The starting design is a 78-residue minibinder set against an antibiotic biosynthesis monooxygenase from Mumia.

Target sequence: MVVRRCFAQVTLPLSVARVPLPDNGAARRSRARRSPMTINVVALFTVKEGEGPAFESAIATARPAMLAQEGCERYDLQRRVDDDAAYVLLEAYASGDALRQHGSSAEFTELVAAVTDLLAEPMEVLLLRPVGDQQG

Starting binder: DEEYYVTINLEPTDPEREIGVATLDFRRPDGTPVASMRVKVDGLPPDVSKMSRAELEALGRRVLKRNRGQIQFLLAAN

Here is the predicted structure of the unmutated complex.
Amino acid sequence: MVVRRCFAQVTLPLSVARVPLPDNGAARRSRARRSPMTINVVALFTVKEGEGPAFESAIATARPAMLAQEGCERYDLQRRVDDDAAYVLLEAYASGDALRQHGSSAEFTELVAAVTDLLAEPMEVLLLRPVGDQQG
Amino acid sequence: DEEYYVTINLEPTDPEREIGVATLDFRRPDGTPVASMRVKVDGLPPDVSKMSRAELEALGRRVLKRNRGQIQFLLAAN
Repeated sequence: MVVRRCFAQVTLPLSVARVPLPDNGAARRSRARRSPMTINVVALFTVKEGEGPAFESAIATARPAMLAQEGCERYDLQRRVDDDAAYVLLEAYASGDALRQHGSSAEFTELVAAVTDLLAEPMEVLLLRPVGDQQG
Repeated sequence: DEEYYVTINLEPTDPEREIGVATLDFRRPDGTPVASMRVKVDGLPPDVSKMSRAELEALGRRVLKRNRGQIQFLLAAN
């Protein structure tokens, strides 16, 4: 009897929030002409009970490599004051291209692999642009 | 919002624990490939070839929901 590998396939539609691309005209004549348009990210994590130290360690270990990525300007883990199991990762990228490079990077993939089993719920992500000159 | 199609390939890796891998291949409606990622899947029947279309679609939607944050990052990069 020959043992066959089993796999199955399904195709589904998917809608995802659009990341605004830099406006070539406006970006070239504003601060973005000297620097690209910033994309800020808020990543929300809920960590399993007792796994906080391991999660914090995984982010701290990954952080230098993330900040070394071209255009990664912020990568700061915060714990919510109202819930010790809830974390927020504050990120900033100099451009949509920098965000794209980060999201496809081995470093990001490795971090996700390191933390996936520590999470009680899937990671949630907010992609943001500064309003006017309100970049922190 | 942007529209994509995702093809989810499901493969058992530890059938005794109902664990496997989903490979997600994202493309635009015109068929242009955009990105790919692999994720762990729980609750995967040992013989996925016997799953109905409805069961596959439900499992696929669960995979997308459980990995929404990583998917959003990946697609925002493209």

The binder's first strand lies alongside a target strand, joined by backbone hydrogen bonds to the target's Ala8, Val10, Leu12, Leu14 and Val16. The binder's helix reaches a second, largely hydrophobic surface, where its Gln70 and Phe73 both meet the target's Phe108. Nearby, binder Lys40 forms a salt bridge with target Asp117. All structures and binding effects described here are computed, and none has been measured.

## Round 1: S49F/Q70W

S49F/Q70W is predicted to be strongly advantageous. On the binder's helix, Gln70 reached the target's Phe108 and Val112. Trp70 keeps these, adds Phe45, Val115 and Met123, and hydrogen-bonds to Thr116. In a binder loop, Phe49 just grazes target Arg5, where serine made no lasting contact. A broad indole ring filling a hydrophobic site is the likelier explanation, though the substitutions are not tested separately. Both carry forward.

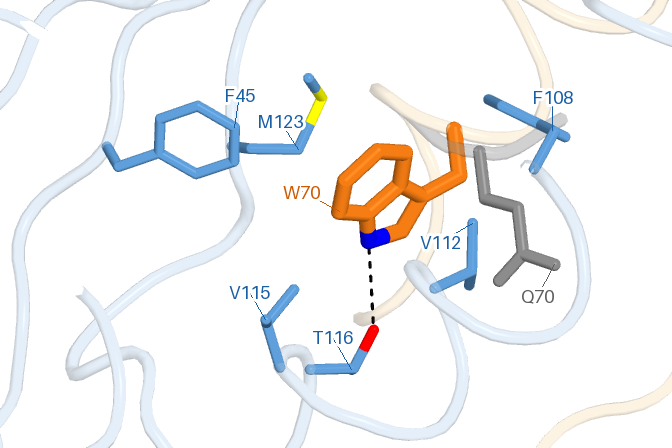
Q70W, with the old side chain in gray, the new one in orange, and target residues including Phe45, Phe108 and Met123 in blue. In every panel, a dashed line is a polar contact in that particular model; a bond that most other predictions lack is treated as absent in the text.

## Round 2: L10F/F73I

The prediction for L10F/F73I is advantageous. Binder strand position 10 keeps its backbone hydrogen bond to target Ala8. On the helix, Ile73 retains the target's Phe108 and Val125 but gives up Val41, Leu99, His102 and Leu127, while binder Ala76 comes against Leu99. The smaller footprint offers no obvious reason for a gain. Both substitutions join the best design so far.

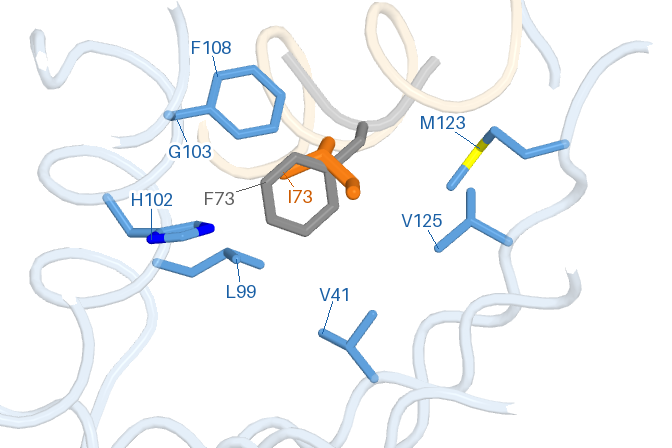
F73I among target residues including Val41, Leu99, Phe108 and Val125.

## Round 3: E11Q/R68K

E11Q/R68K is predicted to be damaging and is dropped. Binder strand residue 11 touches target Phe7 either way. On the helix, Arg68 lay against the target's Pro122 and formed a salt bridge with Glu124, and lysine holds neither. Its shorter reach may matter, but the cost could also come from Gln11.

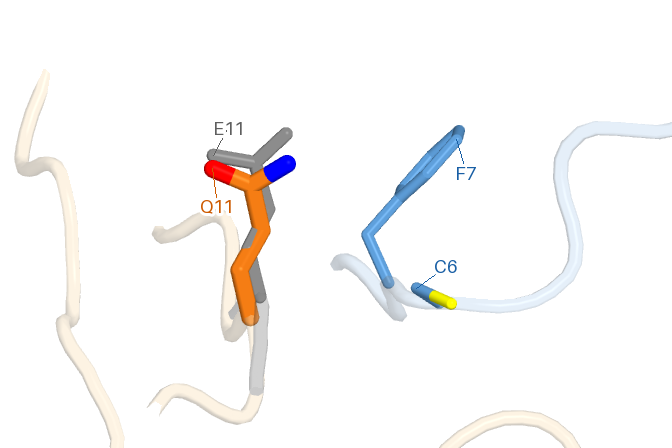
E11Q beside the target's Cys6 and Phe7.

## Round 4: N9F/L64F

Together, N9F/L64F are predicted to be damaging, so neither stays. Phe9 on the binder's strand adds target Gln9 to its contact with Phe7, and Phe64 on the helix adds target Leu14 to Leu12. Meanwhile, binder Val6 shifts from Leu12 to Leu14, and Trp70 loses its hydrogen bond. The larger rings may disturb the existing fit.

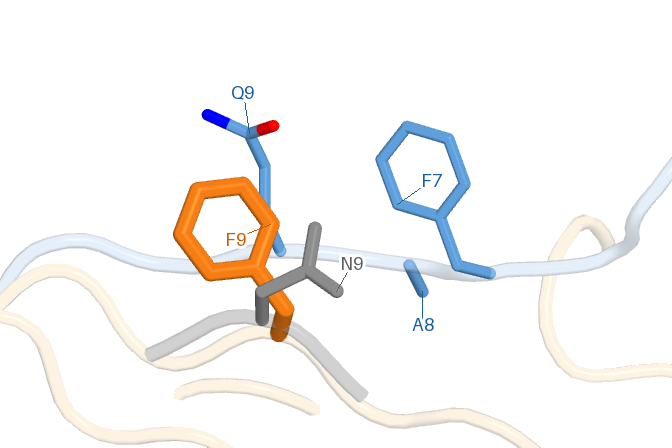
N9F with the target's Phe7, Ala8 and Gln9.

## Round 5: N78E

N78E comes out as damaging in the prediction and is set aside. The binder's terminal Asn78 brushed target Arg100. Glutamate might seem a natural partner for arginine, yet it settles into no contact, so the added charge apparently goes unpaired.

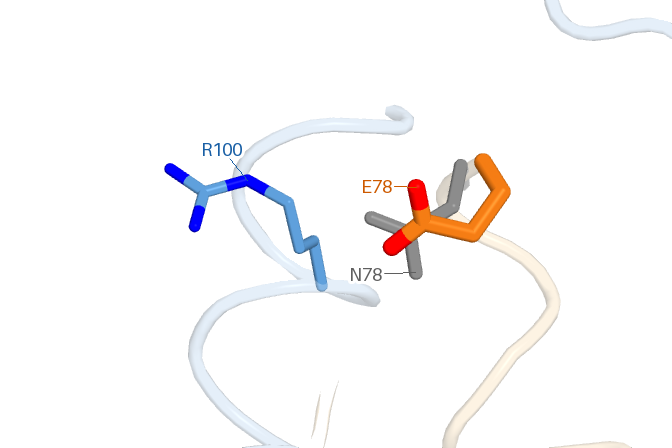
N78E near the target's Arg100.

## Round 6: F49Q/R66Y

F49Q/R66Y is predicted to be damaging and is not kept. Loop residue Gln49 reaches target Cys6, where Phe49 had no stable partner. On the binder's helix, Arg66 rested against the target's Thr116 and paired with Asp117, whereas Tyr66 meets Pro122 instead. Trp70's hydrogen bond also disappears. The lost salt bridge is a plausible cause, though not an isolated one.

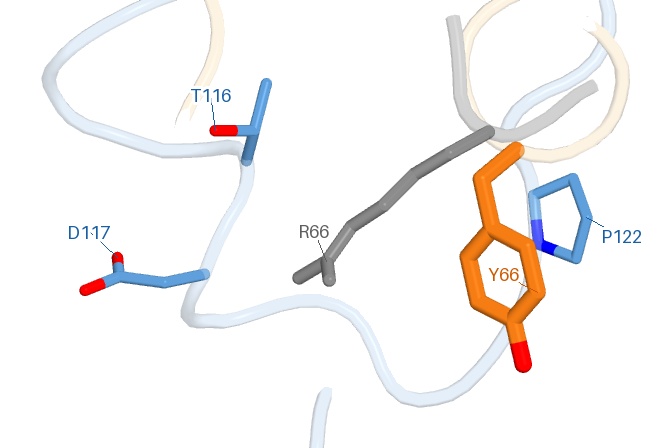
R66Y with the target's Thr116, Asp117 and Pro122.

## Round 7: Y4I/D42K

A damaging effect is predicted for Y4I/D42K, and both are discarded. Ile4 preserves the binder's backbone bond to target Leu14 and its contact with Val16, and also leans on Leu14, but neighboring Glu3 loses its hold on target Ser15. Lys42, on the binder's third strand, removes a negative charge near target Asp117 while only skimming that residue. Any electrostatic relief seems too small to offset the other changes.

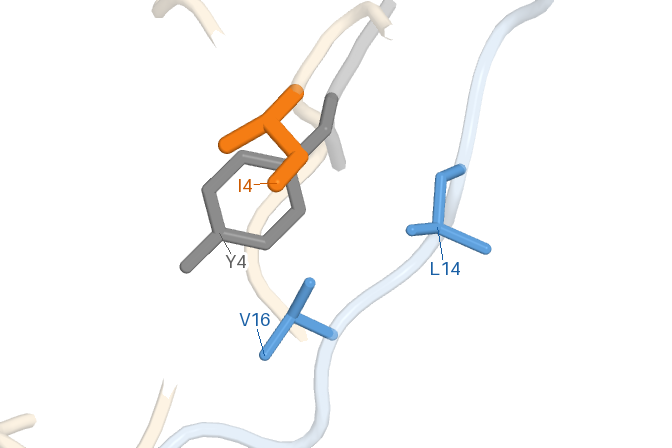
Y4I beside the target's Leu14 and Val16.

## Round 8: L56M/R68I

L56M/R68I is predicted to be tolerated, with no clear gain, and the best design so far stands. On the binder's helix, Met56 keeps the target's Ala8 and Val10 and adds Gln9. Ile68 gives up Pro122 and the salt bridge to Glu124 for a faint touch on target Leu14. Either that bridge is dispensable or the new contacts compensate, which cautions against blaming it alone for round 3.

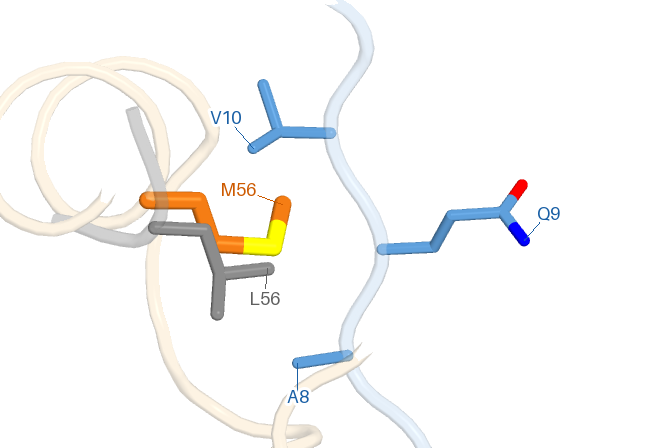
L56M against the target's Ala8, Gln9 and Val10.

## Round 9: L56Q/I73V

L56Q/I73V is predicted to be severely damaging and is rejected. Both helix positions keep their target partners: Ala8 and Val10 for Gln56, Phe108 and Val125 for Val73. Trp70 loses its hydrogen bond, but the contacts explain little of so large a drop. A polar amide on a nonpolar patch and a shortened hydrophobic side chain could each contribute.

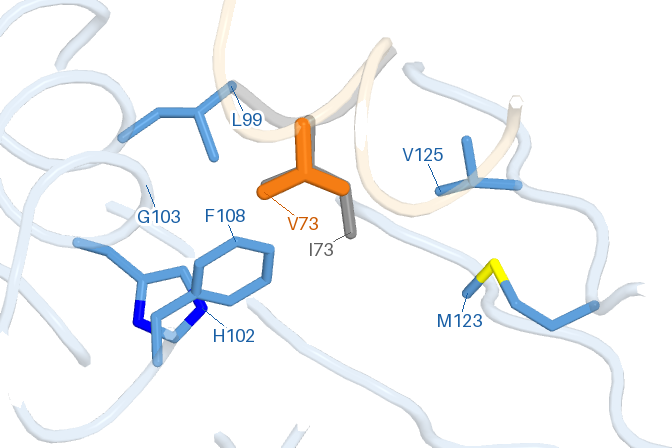
I73V among target residues including Leu99, Phe108 and Val125.

## Round 10: D42K/I73L

For D42K/I73L the predicted effect is damaging, and the pair is left behind. This time binder Lys42 turns the like-charge encounter with target Asp117 into a salt bridge. Leu73 adds target Val41 to Phe108 and Val125, while binder Ala76 loses Leu99. Even a well-matched charge pair does not make this combination pay.

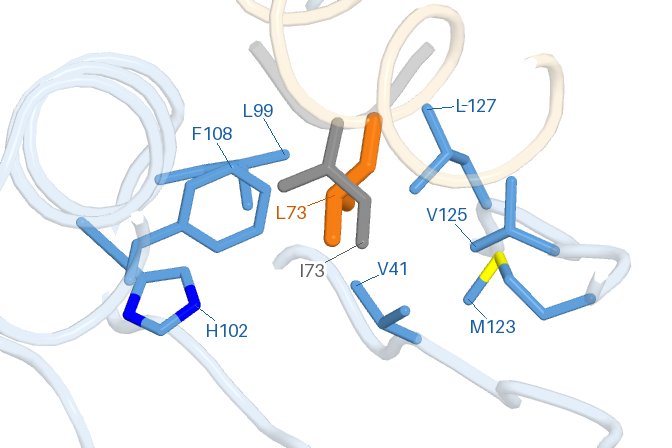
I73L with target residues including Val41, Phe108 and Val125.

## Round 11: F10W/I73V

F10W/I73V is predicted to be highly damaging, and neither is adopted. Trp10 keeps the strand's backbone bond and presses against the target's Ala8 and Val10, while binder Leu56 loses Val10 and Asn9 trades target Phe7 for a hydrogen bond to Gln9. Val73 again retains Phe108 and Val125. Valine is common to this round and round 9, which makes it a suspect, though tryptophan may also crowd its neighbors.

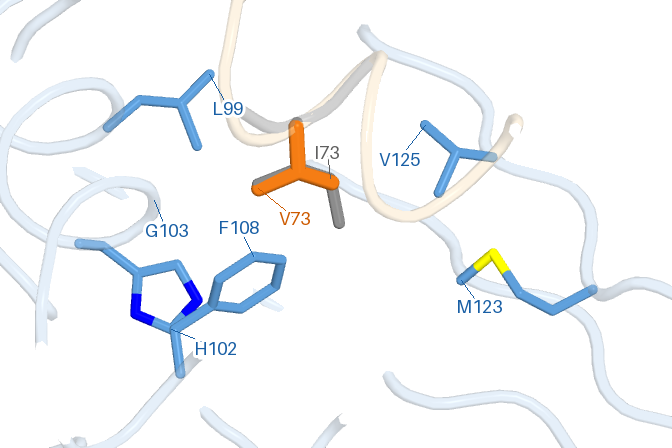
I73V with the target's His102, Phe108, Met123 and Val125 among the surrounding residues.

## Round 12: F10L

Restoring the original leucine with F10L is predicted to be damaging, so Phe10 stays. This isolates part of round 2 and shows that phenylalanine contributes in this background. Both residues make the same backbone bond to target Ala8, so the contacts do not say why. The ring may support the binder's own packing.

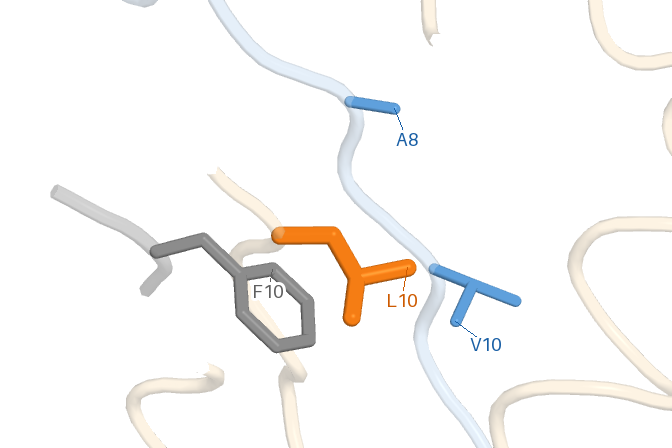
F10L near the target's Ala8 and Val10.

## Round 13: D1N

D1N is predicted to be tolerated, making no real difference, and is not carried forward. Asparagine at the binder's N-terminus keeps the contact with target Val16 and adds a hydrogen bond to Ser15. At a chain end, where water probably competes, such a bond may be worth little.

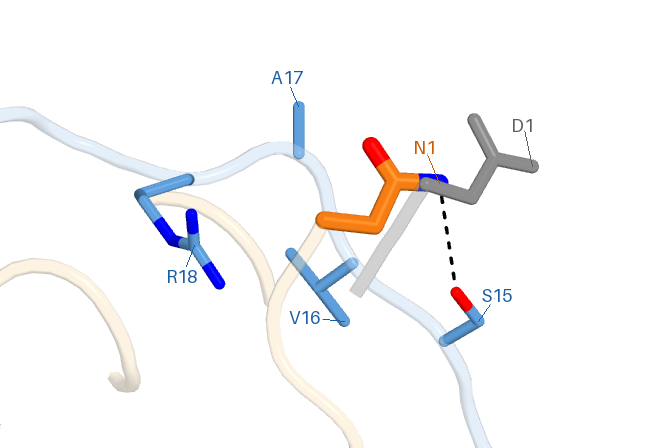
D1N beside the target stretch from Ser15 to Arg18.

## Round 14: F49L/E57T

The pair F49L/E57T is predicted to be damaging and goes no further. Loop residue Leu49 gains only a glancing contact with target Phe7. On the binder's helix, Glu57 lay across the target's Val10 and Leu12, which threonine hardly reaches, and binder Arg61 also loses Leu12. Long charged side chains can cover hydrophobic residues with their carbon stems, and that cover may be what is missing.

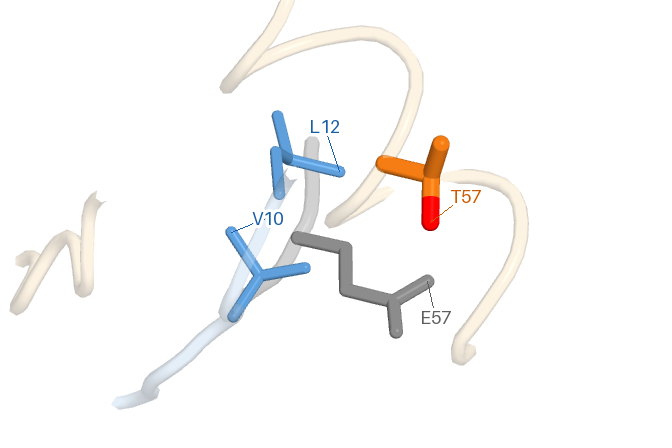
E57T facing the target's Val10 and Leu12.

## Round 15: I73L

On its own, I73L is predicted to be damaging, so Ile73 remains. Leucine keeps the target's Phe108 and Val125 and again adds Val41. Since the two side chains are isomers, shape probably matters more here than the extra contact. Leucine could therefore account for round 10 without any harm from Lys42.

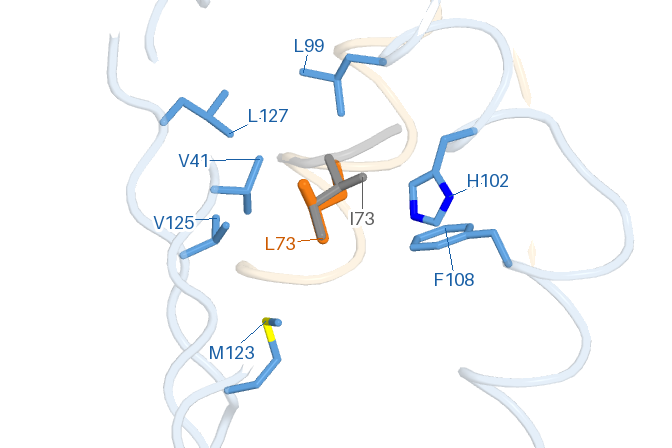
I73L among target residues including Val41, Leu99, Phe108 and Val125.

## Round 16: I8D

I8D is predicted to be damaging and is dropped. Ile8 sat in the binder's paired strand, its backbone bonded to target Val10. Aspartate instead forms a salt bridge with target Arg5 and touches Phe7, and the binder shifts position. Its first residues lose their links to the target's Ser15 and Val16. Aspartate is a poor strand former, and the new charge pair appears to come at the expense of strand alignment.

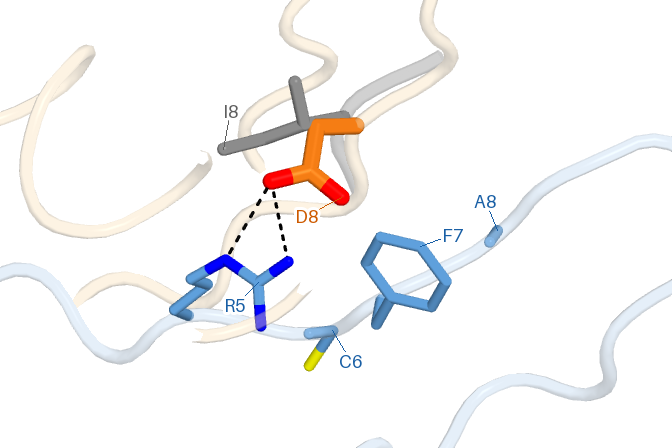
I8D near the target's Arg5, Cys6, Phe7 and Ala8, with the old binder laid onto the new pose.

## Round 17: N67Y

N67Y is predicted to be strongly advantageous and is kept. On the binder's helix, Asn67 only just reached the target's Val112 and Thr116, whereas tyrosine rests against both. Nearby Trp70 gains target Leu111 and gives up its hydrogen bond to Thr116. The ring seems to extend the hydrophobic cover around the tryptophan. Evidently the hydrogen bond is not essential, which weakens it as an explanation for earlier losses.

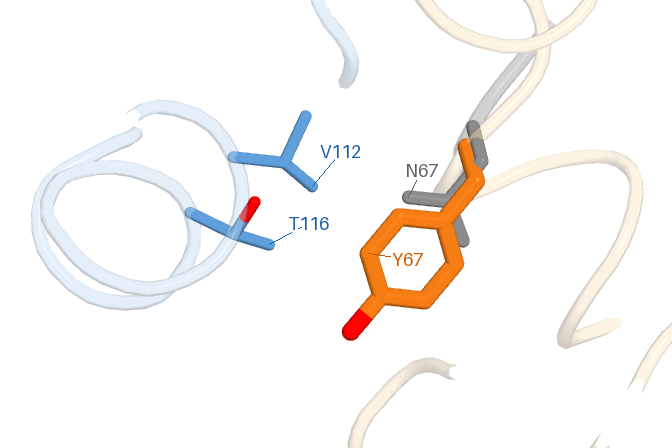
N67Y against the target's Val112 and Thr116.

## Round 18: A76Y

The prediction finds A76Y tolerated, with essentially no change, and the alanine stays. Near the end of the binder's helix, Ala76 touched target Leu99 and made a backbone hydrogen bond to Val19. Tyrosine loses that bond but spreads over the target's Val19, Ile39, Gly96, Leu99 and Leu127, while binder Ala77 loses Gly96 and Arg100. The gains and losses appear to cancel.

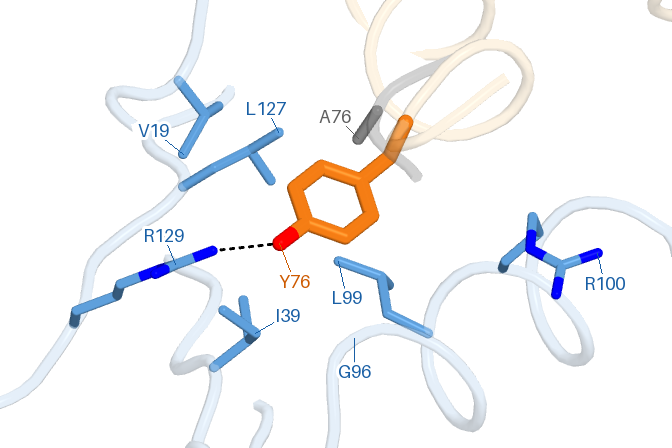
A76Y among target residues including Val19, Ile39, Leu99 and Leu127.

## Round 19: G69W/A77I

G69W/A77I is predicted to be very damaging and is not retained. Helix residue Gly69 sat just within reach of the target's Met123 and Val125, and tryptophan lies against Pro122 and Met123. In the binder's tail, Ile77 keeps target Arg100 but loses Gly96. Binder Met37, Glu57 and Arg68 each lose a target contact too, suggesting that the added bulk unseats the binder more widely.

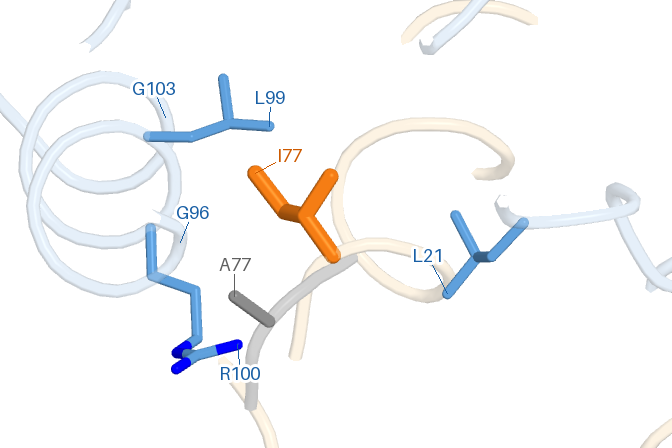
A77I with target residues including Gly96, Leu99 and Arg100.

## The resulting design

The best design overall comes from round 17 and carries L10F/S49F/N67Y/Q70W/F73I. It is predicted to be strongly advantageous relative to the start, and its interface is modelled with confidence.

Final binder: DEEYYVTINFEPTDPEREIGVATLDFRRPDGTPVASMRVKVDGLPPDVFKMSRAELEALGRRVLKRYRGWIQILLAAN

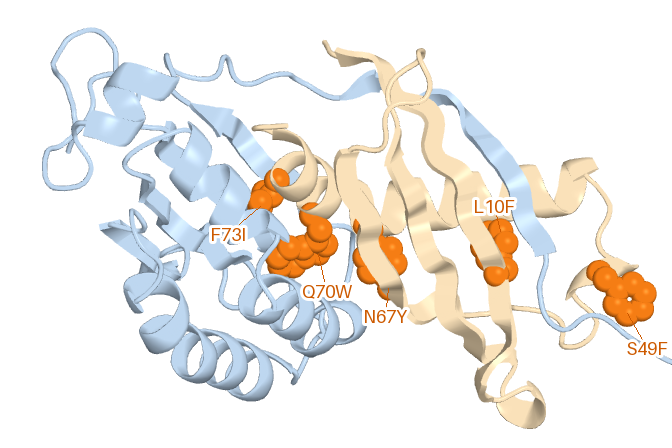
The whole final complex, with the target in pale blue, the binder in pale orange, and side chains that differ from the start as orange spheres.

The predictions favor a binder that pairs its first strand with the target from Ala8 to Val16 and covers the hydrophobic surface around target Phe108 and Val112 with its helix. On the binder's strand, they favor isoleucine over aspartate at 8 and phenylalanine over leucine at 10. On its helix, they favor large aromatics at 67 and 70, with the cleanest evidence for Tyr67, since Trp70 arrived together with Phe49. Position 73 does better with isoleucine than leucine, and valine appears only in heavily penalized pairs.

Less certainly, the predictions support keeping binder position 56 hydrophobic, position 57 long enough to cover target Val10 and Leu12, and Arg66 paired with target Asp117. They discourage glutamate at the binder's C-terminus and enlarging Gly69 and Ala77 together. Extra contacts or salt bridges are not reliably rewarded. The favored side chains appear to be those that fill available hydrophobic space while leaving the strand pairing and the seating of the helix intact.